Engineer: The target is a HipA N-terminal subdomain 1 domain-containing protein from Bacillales, and the sequence may be one domain of it. Its sequence is MRMKPFELWLIWQNVETRQHYHVGRLLLEDGIYTFSYATNGYRRKLAEAMDNGYRPHLAFPDTNKTYTSRNLFGPFARRLPDSRRPDYPSVLRELGLSSDCTEIDILRATGGILATDSYEFVSPILVKN
The binder is a 63-residue minibinder, and its starting sequence is DNVYVPAVRRDGGFFRLFLVNANTGKAYAVRVSRRELEALLRFFKTTDHEESWRLMRELAAAQ

Predicted complex (target, then binder):
Amino acid sequence: MRMKPFELWLIWQNVETRQHYHVGRLLLEDGIYTFSYATNGYRRKLAEAMDNGYRPHLAFPDTNKTYTSRNLFGPFARRLPDSRRPDYPSVLRELGLSSDCTEIDILRATGGILATDSYEFVSPILVKN
Amino acid sequence: DNVYVPAVRRDGGFFRLFLVNANTGKAYAVRVSRRELEALLRFFKTTDHEESWRLMRELAAAQ
């Protein structure tokens, strides 16, 4: 099983229907983060979600834009455990992470889950044909 | 033309496995053990993808 170094898919769940949708993609490559709404050569993925109640994230209002940053985007960084908490080393250990892990390692391990929304980050698995 | 892509997150001693429709983006989650995940991934490599995805959709309905 092989995954690209740091590619995460953003999943959104409609809490009324419980249906999950792949809505976005976060990539870290050569020190640059990029975020874009999900597509597979066609923009049907996002359109399907939007027809079923999804609205673009407020920080990424343009669904046609690829967003770039040298730092993890603020809306995603706020999903990580607060590094100032006294039990932070234990939090990392429970996640199987070393003290020199990066923010995207933590995001991958935790899924970036918040109680206030239904987003979740997951790792795509390469499947050989 | 229904191709599903697996995506996963560890959830304690289990995994949340998503089967994501590559065309529509609809995704179906199932909780699986490591052993189950490994078996499913071998299945994806060696059998008809459509049958594999039908089975996974049935499993995901149980959430």
Where on the target does the binder sit?

Analyst: Mostly along two exposed strands of the target. One runs through the target's Gln19, His20, Tyr21 and His22, the other from Glu120 to Pro124, with Ile125 just beyond. Trp9 and Ile11 add greasy surface, while Glu48 and Glu120 add negative charge. The binder lays its strand 1 along the 120s and its strand 3 along 19 to 22. Its strand 2 contributes side chains that reach both, and helix 1 touches the edge near Ile125 and Val127. Everything here is computed: a structure prediction model supplies the poses, and its own scoring of the interface, not a laboratory measurement, decides whether a mutant counts as better or worse.

Engineer: Start with a double mutant: alanine 7 to proline and arginine 16 to tyrosine. What do these two do in the starting design, and what happens?

Analyst: The pair is expected to hurt badly, so the starting design remains the running best. In it, the binder's Ala7, on strand 1, rests against the target's Val122, and Arg16, on strand 2, forms a salt bridge with the target's Glu120. The model finds no dependable pose for the mutant, so there are no new contacts to read. Tyrosine cannot supply arginine's positive charge, which may matter, but proline in a strand is an equally plausible culprit, and the two were not separated.

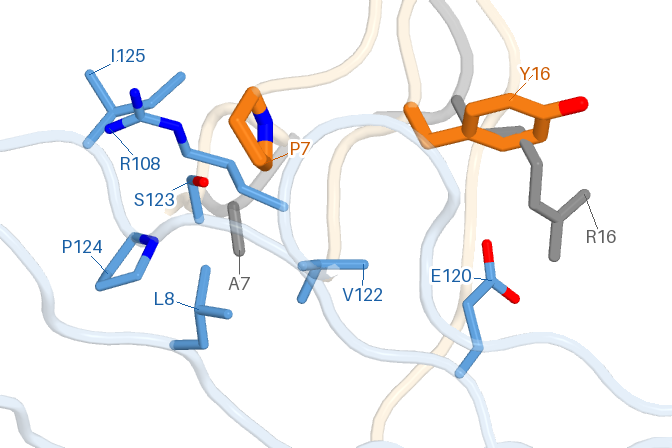
Alanine 7 to proline and arginine 16 to tyrosine, laid onto the earlier design's pose, near the target's Arg108, Glu120, Val122 and Ile125; the old side chains are gray, the new ones orange and the target's residues blue. Throughout, dashed lines are the polar contacts of just the one model drawn; some don't hold up in repeat predictions, and the text doesn't count them.

Engineer: Next, phenylalanine 18 to arginine on strand 2, together with lysine 45 to serine on helix 1. How does that compare?

Analyst: Much worse, by prediction, and neither mutation is kept. Phe18 sits among the target's Ile11, His20, Glu120 and Val122, whereas the binder's Lys45 only grazes the target's Lys128. Again the mutant yields no trustworthy pose. A likely reason is that a charged arginine is a poor replacement for an aromatic ring beside Ile11 and Val122, although the serine changed at the same time.

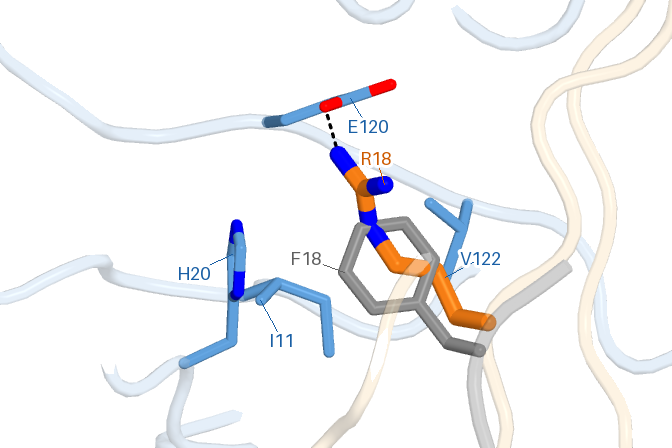
Phenylalanine 18 to arginine, with the target's Ile11, His20, Glu120 and Val122.

Engineer: Take a single mutation on strand 3: alanine 27 to leucine. Does the site have room for it?

Analyst: Apparently not: this mutant is expected to hurt severely, and alanine stays. Ala27 lies directly on the target's strand. Its backbone hydrogen-bonds to the target's Gln19 and His20, and its small side chain rests on His20. With leucine the model no longer places the binder with any confidence. The inference is one of size: a bulkier side chain may not fit where the two strands run so close.

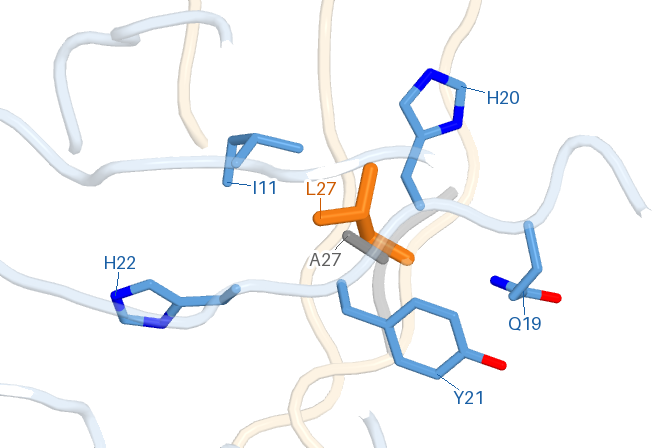
Alanine 27 to leucine, with the target's Gln19, His20, Tyr21 and His22.

Engineer: Asparagine 23 to phenylalanine puts a large aromatic in the loop before strand 3. What does it gain?

Analyst: Nothing measurable by the model: the mutant is expected neither to help nor to hurt, and the running best is unchanged. Asn23 makes only glancing contact with the target's Arg44 and Lys45, and Phe23 does the same. The binder's Arg9 picks up packing against the target's Ile113, with no benefit in the ranking. Presumably the loop position is too peripheral for the extra aromatic surface to count.

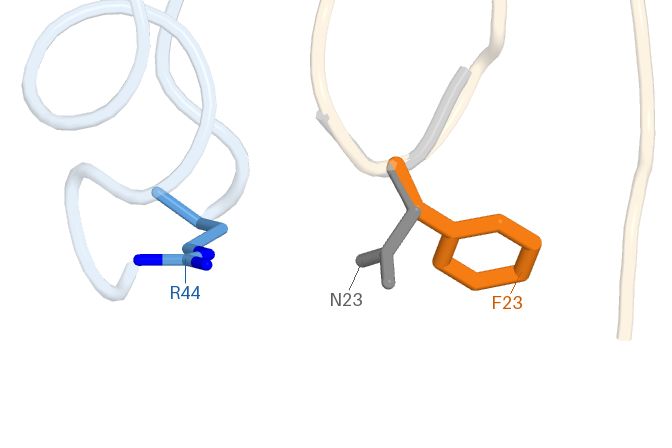
Asparagine 23 to phenylalanine, with the target's Arg44.

Engineer: Now two mutations together: arginine 9 to histidine on strand 1 and threonine 24 to aspartate in the loop. How do they fare?

Analyst: They are expected to hurt, clearly though not drastically, and neither is carried forward. Arg9 pairs its charge with the target's Glu120. His9 still touches Glu120 but loses that salt bridge, while its side chain gains a hydrogen bond to the backbone of the target's Thr110 and packing on Thr110, Gly111 and Ile113. In the loop, Thr24 packs on the target's Glu48, but Asp24 merely skims it, along with Arg44 and Lys45. Lost positive charge opposite Glu120 is a reasonable explanation, but the aspartate may share the blame.

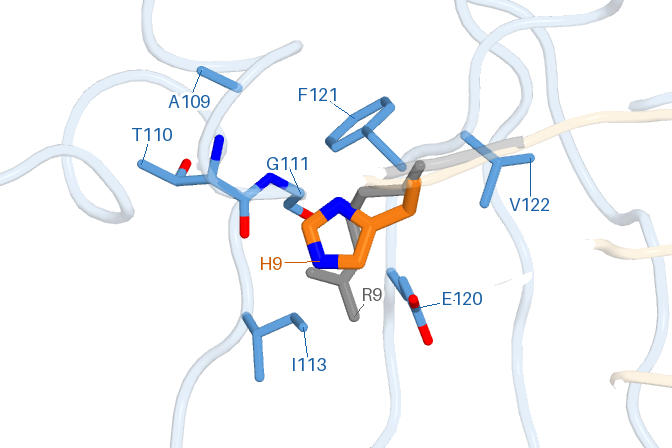
Arginine 9 to histidine, with the target's Thr110, Gly111, Ile113 and Glu120.

Engineer: Helix 1 next: leucine 41 to phenylalanine and phenylalanine 44 to tyrosine. Does the edge of the interface respond?

Analyst: Hardly at all. The double mutant is expected to be on a par with the running best, which therefore stays as it is. Leu41 packs on the target's Ile125, and Phe41 keeps that contact. Phe44 packs on the target's Val127, and Tyr44 loses its steady hold there. An inference is that one nonpolar side chain serves about as well as another against Ile125, and that the Val127 contact contributes little.

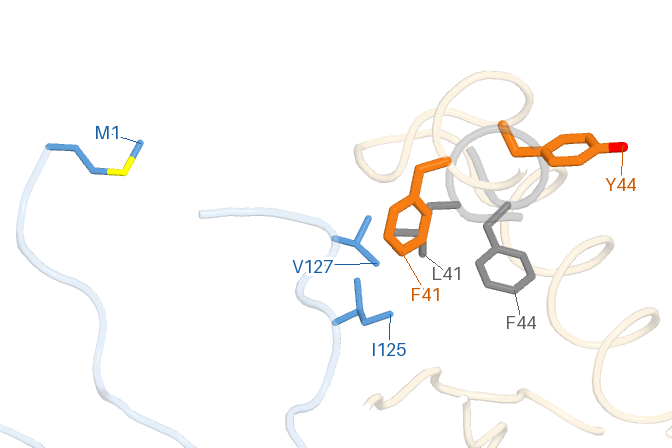
Leucine 41 to phenylalanine and phenylalanine 44 to tyrosine, with the target's Ile125 and Val127.

Engineer: Back to strand 2, with phenylalanine 18 to asparagine, plus alanine 22 to phenylalanine in the following loop. What changes?

Analyst: The pair is expected to hurt a great deal, and both mutations are dropped. Asn18 makes a hydrogen bond to the target's Glu120 but gives up the packing Phe18 had on Ile11, His20, Glu120 and Val122. Arg16 also stops packing on Glu120, while Arg9 gains Ile113. At position 22 both residues only brush the target's Lys45. The probable cause is that small, polar asparagine cannot replace the ring's greasy surface, though the loop mutation was not tested apart.

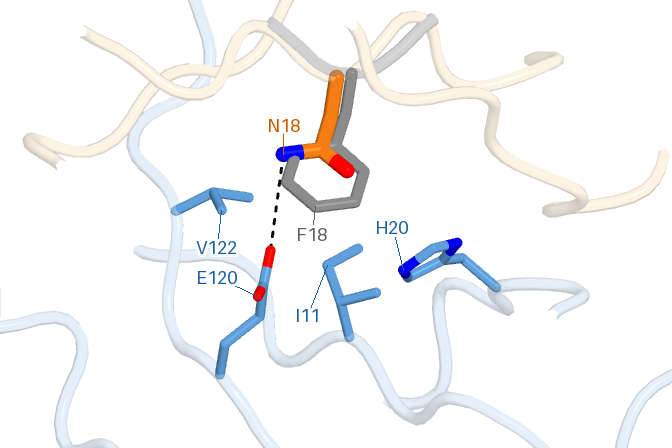
Phenylalanine 18 to asparagine, with the target's Ile11, His20, Glu120 and Val122.

Engineer: Consider valine 8 to leucine and arginine 9 to phenylalanine, neighbours on strand 1. What does the model make of them?

Analyst: Far worse than the running best, so Val8 and Arg9 both stay. Leu8 keeps the backbone hydrogen bonding with the target's Ser123 but loses Val8's packing on Ile125. Phe9 packs on the target's Thr110, Gly111 and Ile113, yet has no charge to pair with Glu120, and Arg16 loses its packing on that same glutamate. The missing charge pair is a sensible suspect, but this mutant cannot divide the damage between the two positions.

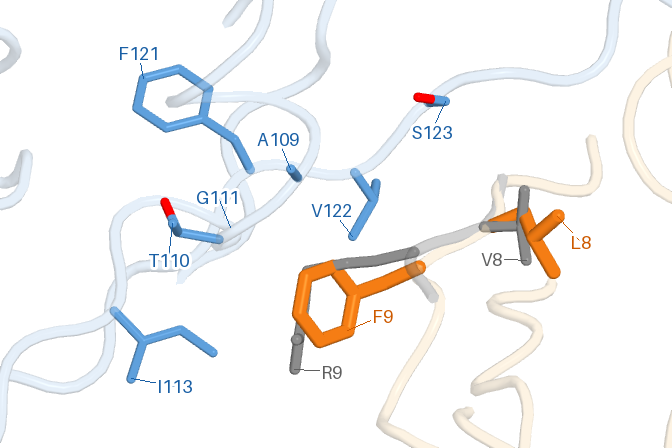
Valine 8 to leucine and arginine 9 to phenylalanine, with the target's Thr110, Gly111, Ile113 and Ser123.

Engineer: Arginine 16 to tyrosine comes round again, this time with alanine 27 to valine. Is valine small enough?

Analyst: The combination is expected to hurt badly, and nothing is carried forward. Val27 keeps alanine's backbone hydrogen bonds to the target's Gln19 and His20 and spreads its packing over His20, Tyr21 and His22. But the whole pose shifts. Tyr16 has no steady partner, Arg9 trades packing on Glu120 for Ile113, and Phe18 loses Ile11 and His20. Losing Arg16's charge opposite Glu120 probably contributes; whether valine alone would be tolerated remains open.

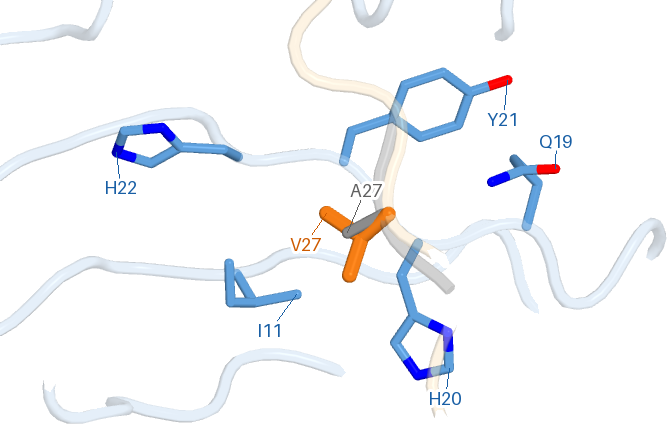
Alanine 27 to valine, with the target's Gln19, His20, Tyr21 and His22.

Engineer: Two positions away from the target: threonine 47 to histidine, in a loop, and alanine 62 to leucine, on helix 2. Can they matter?

Analyst: By prediction, yes: the pair is expected to help, and both mutations join the running best. Neither position has a steady target contact before or after, so the contacts do not explain the gain directly. Elsewhere, Arg9 now packs on the target's Ile113 and the binder's Lys45 on the target's Val127, while the binder's Lys26 loses its salt bridge with the target's Glu48. An effect on the binder's own folding is possible, but that is a guess, and credit cannot be split between the two.

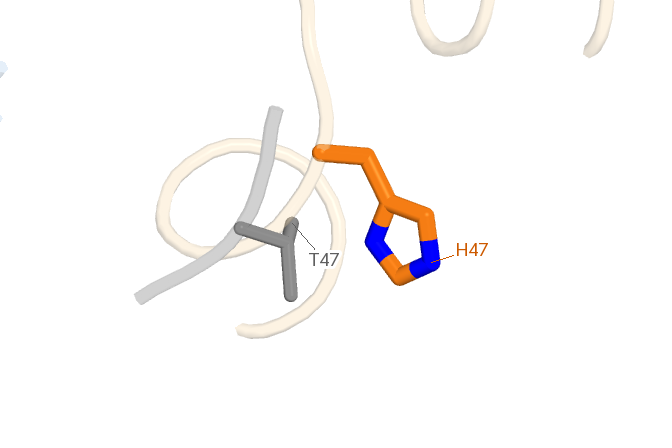
Threonine 47 to histidine, with no target residue close enough to be drawn.

Engineer: On that new background, arginine 16 to alanine alone. What does removing the side chain do?

Analyst: It is expected to hurt, by a plain margin, so arginine stays. In the running best, Arg16 hydrogen-bonds to the target's His20 and both packs on and forms a salt bridge with Glu120. Ala16 has no steady target contact. Phe18 also loses Ile11 and the binder's Lys45 loses Val127, while Lys26 regains its salt bridge with Glu48, evidently not enough to compensate. Here nothing else was mutated, so the loss belongs to position 16, most likely because alanine offers no charge to Glu120.

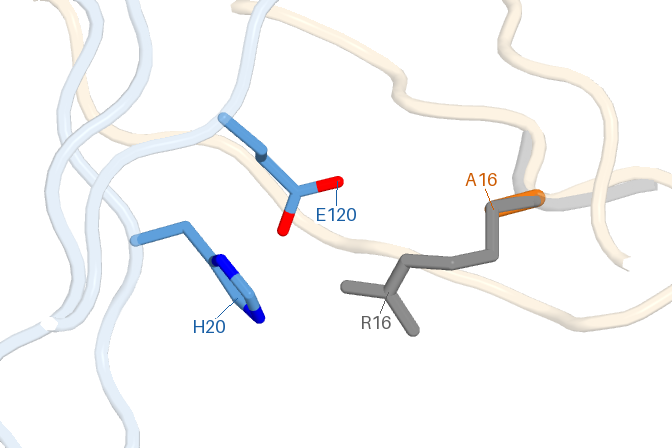
Arginine 16 to alanine, with the target's His20 and Glu120.

Engineer: And valine 8 to leucine by itself?

Analyst: Also expected to hurt, plainly rather than severely; valine remains. Leu8 retains everything listed for Val8: backbone hydrogen bonding with the target's Ser123 and packing on Ile125. Lys26 even recovers its salt bridge with Glu48. The contacts therefore do not account for the drop. Leucine's slightly larger size may suit this strand position less well, but that is only an inference.

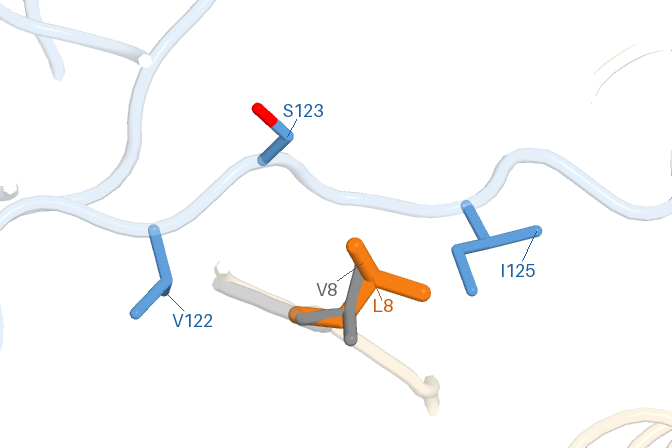
Valine 8 to leucine, with the target's Val122, Ser123 and Ile125.

Engineer: Then valine 5 to alanine at the start of strand 1, with alanine 27 to arginine on strand 3. What is the result?

Analyst: A large predicted loss, and neither mutation is kept. Val5 packs on the target's Trp9, and Ala27 makes its backbone hydrogen bonds to Gln19 and His20. The mutant has no reliable pose, so what replaces those contacts is unknown. Arginine's bulk at 27 is a likely problem, in keeping with the leucine result there, but the trimmed Val5 could contribute too.

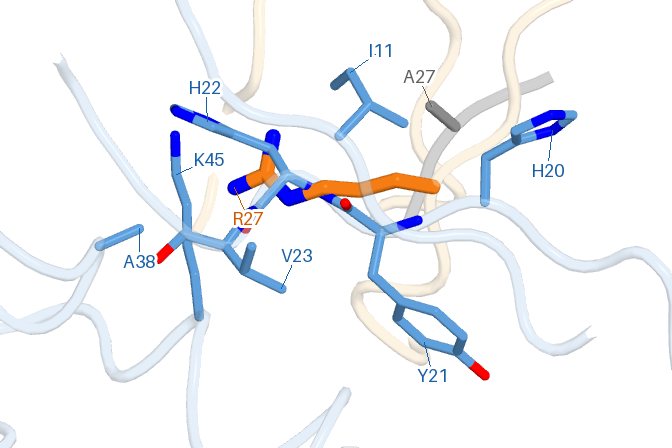
Alanine 27 to arginine, laid onto the earlier design's pose, with the target's His20, Tyr21 and His22.

Engineer: Phenylalanine 18 to tyrosine keeps the ring and adds a hydroxyl. Does the extra polarity pay?

Analyst: No, this mutant is expected to hurt, moderately, and phenylalanine is retained. Tyr18 keeps all of Phe18's packing, on the target's Ile11, His20, Glu120 and Val122, and adds hydrogen bonds to His20 and Glu120. Yet Arg16 loses its hydrogen bond to His20, its packing on Glu120 and its salt bridge there. Arg9 gains Val122 and Lys26 regains Glu48. It may be that the polar newcomer competes with Arg16 for the same partners, though the contacts alone cannot prove it.

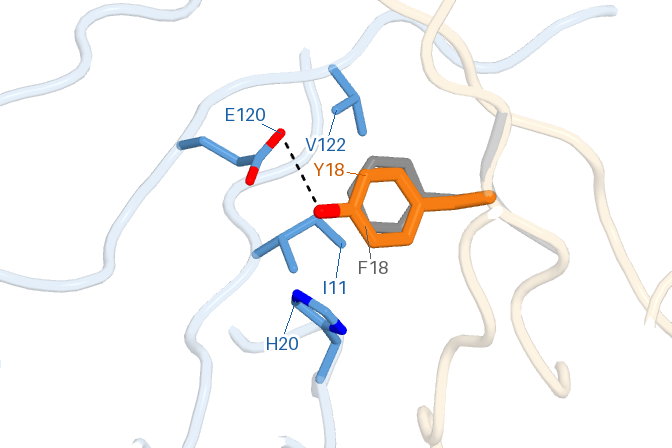
Phenylalanine 18 to tyrosine, with the target's Ile11, His20, Glu120 and Val122.

Engineer: Alanine 27 to histidine, alone. What happens with a polar ring there?

Analyst: It is expected to hurt severely, and alanine stays once more. The backbone hydrogen bonds to the target's Gln19 and His20 belong to the running best; for the mutant the model offers no pose firm enough to say whether they survive. Size is again the simplest inference, since histidine and leucine differ in polarity but are both much larger than alanine.

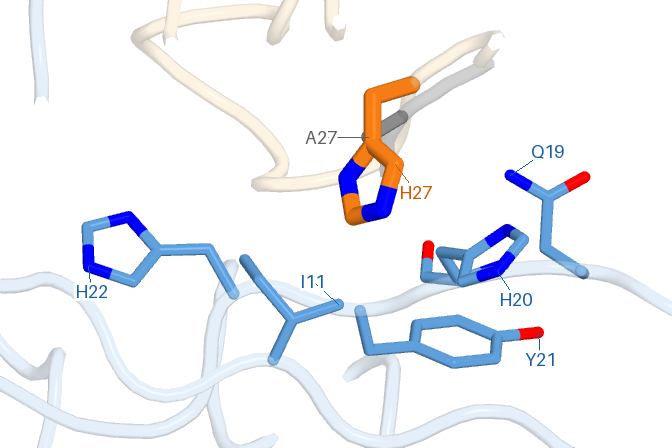
Alanine 27 to histidine, with the target's Gln19, His20, Tyr21 and His22.

Engineer: Proline 6 to lysine on strand 1, again with alanine 27 to arginine. How does this pair do?

Analyst: Far worse than the running best, by prediction, so both are rejected. Pro6 shares backbone hydrogen bonding with the target's Ile125 and packs on Ile125 and Val127. No dependable pose emerges for the mutant. Lysine's charge looks ill suited to those greasy neighbours, but arginine 27 also accompanied the earlier failure with alanine 5, so lysine cannot be singled out.

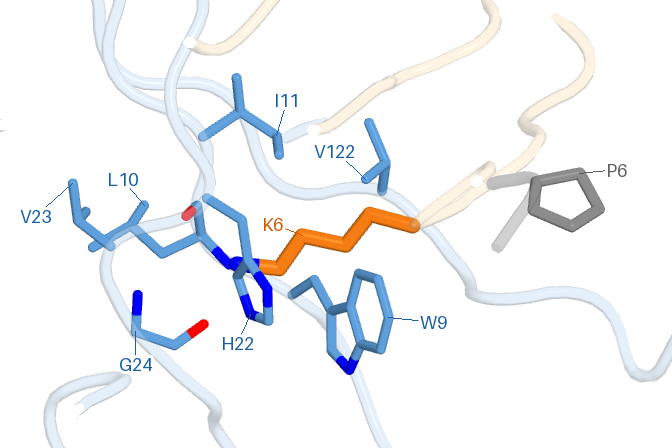
Proline 6 to lysine, laid onto the earlier design's pose, with the target's Trp9, Ile11, His22 and Val122.

Engineer: Lysine 26 to leucine removes a positive charge from strand 3, near the target's Glu48. What is the effect?

Analyst: This one is expected to help, and leucine 26 joins histidine 47 and leucine 62 in the running best. Lys26 packs on the target's Gln19, Tyr21 and Glu48, and Leu26 packs on the same three. Thr24 loses its contact with Glu48. In this background lysine had no salt bridge with Glu48 to forfeit, so a plausible reading is that a nonpolar side chain suits the surface beside Tyr21 better than an unpaired charge.

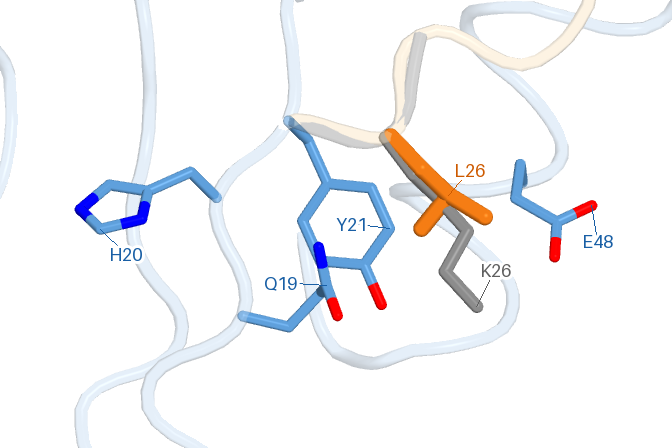
Lysine 26 to leucine, with the target's Gln19, Tyr21 and Glu48.

Engineer: With leucine 26 in place, try phenylalanine 18 to histidine and asparagine 23 to arginine. Where does that land?

Analyst: Level with the running best: the pair is expected to make no real difference, so neither is adopted. His18 still packs on the target's Ile11, His20 and Val122 and hydrogen-bonds to Glu120. Arg16 loses its packing and salt bridge with Glu120, and Arg9 its packing on Gly111. At 23, both residues only skim the target's loop around Arg43 and Lys45. Histidine's ring and hydrogen bond may offset the losses, but the contacts do not show why tyrosine fared worse.

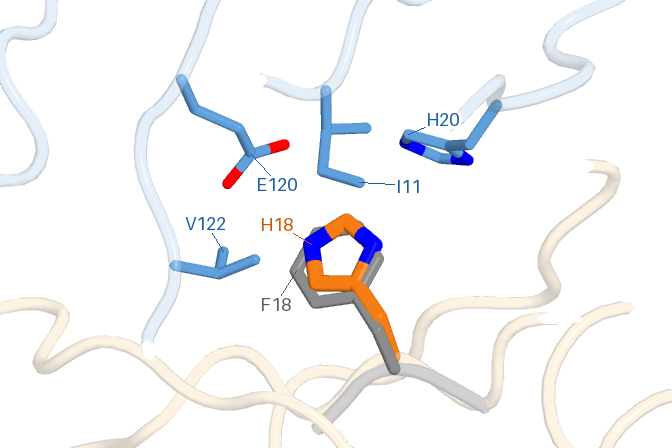
Phenylalanine 18 to histidine, with the target's Ile11, His20, Glu120 and Val122.

Engineer: Which design is best overall, and what separates it from the start?

Analyst: The one carrying threonine 47 to histidine, alanine 62 to leucine and lysine 26 to leucine. It is predicted to be better than the starting design, with a confidently modelled interface, though whether it truly binds is unknown. Its sequence is DNVYVPAVRRDGGFFRLFLVNANTGLAYAVRVSRRELEALLRFFKTHDHEESWRLMRELAALQ

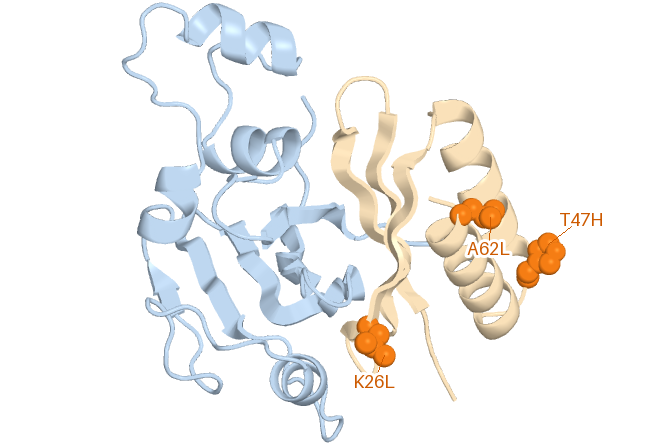
The whole final complex, with the target pale blue, the binder pale orange and the side chains that differ from the start shown as orange spheres.

Engineer: So what does this target want from a binder?

Analyst: The predictions favor strands laid along both target strands, with a small residue at 27. Alanine is best there: leucine and histidine each fail alone, and valine and arginine fail in company. Position 18 favors an aromatic ring against Ile11, His20 and Val122. Phenylalanine is the safe choice, histidine looks tolerable, tyrosine costs something, and asparagine and arginine appear only in poor pairs.

Opposite Glu120, keep positive charge. Arginine 16 is supported by the alanine mutant on its own; arginine 9 is supported only by paired mutations. At 8, valine is favored over leucine. Valine 5, proline 6 and alanine 7 make sensible contacts with Trp9, Ile125 and Val122, but their mutants never isolate them. At 26, a nonpolar leucine is favored beside Tyr21, even with Glu48 close by.

Changes at 23, 41 and 44 matter little in the combinations tried. Avoid bulk at 27, and avoid giving up Arg16's charge or Phe18's ring for a hydrogen bond alone. Positions far from the target deserve attention too, since mutations at 47 and 62 together are expected to help for reasons the contacts do not reveal.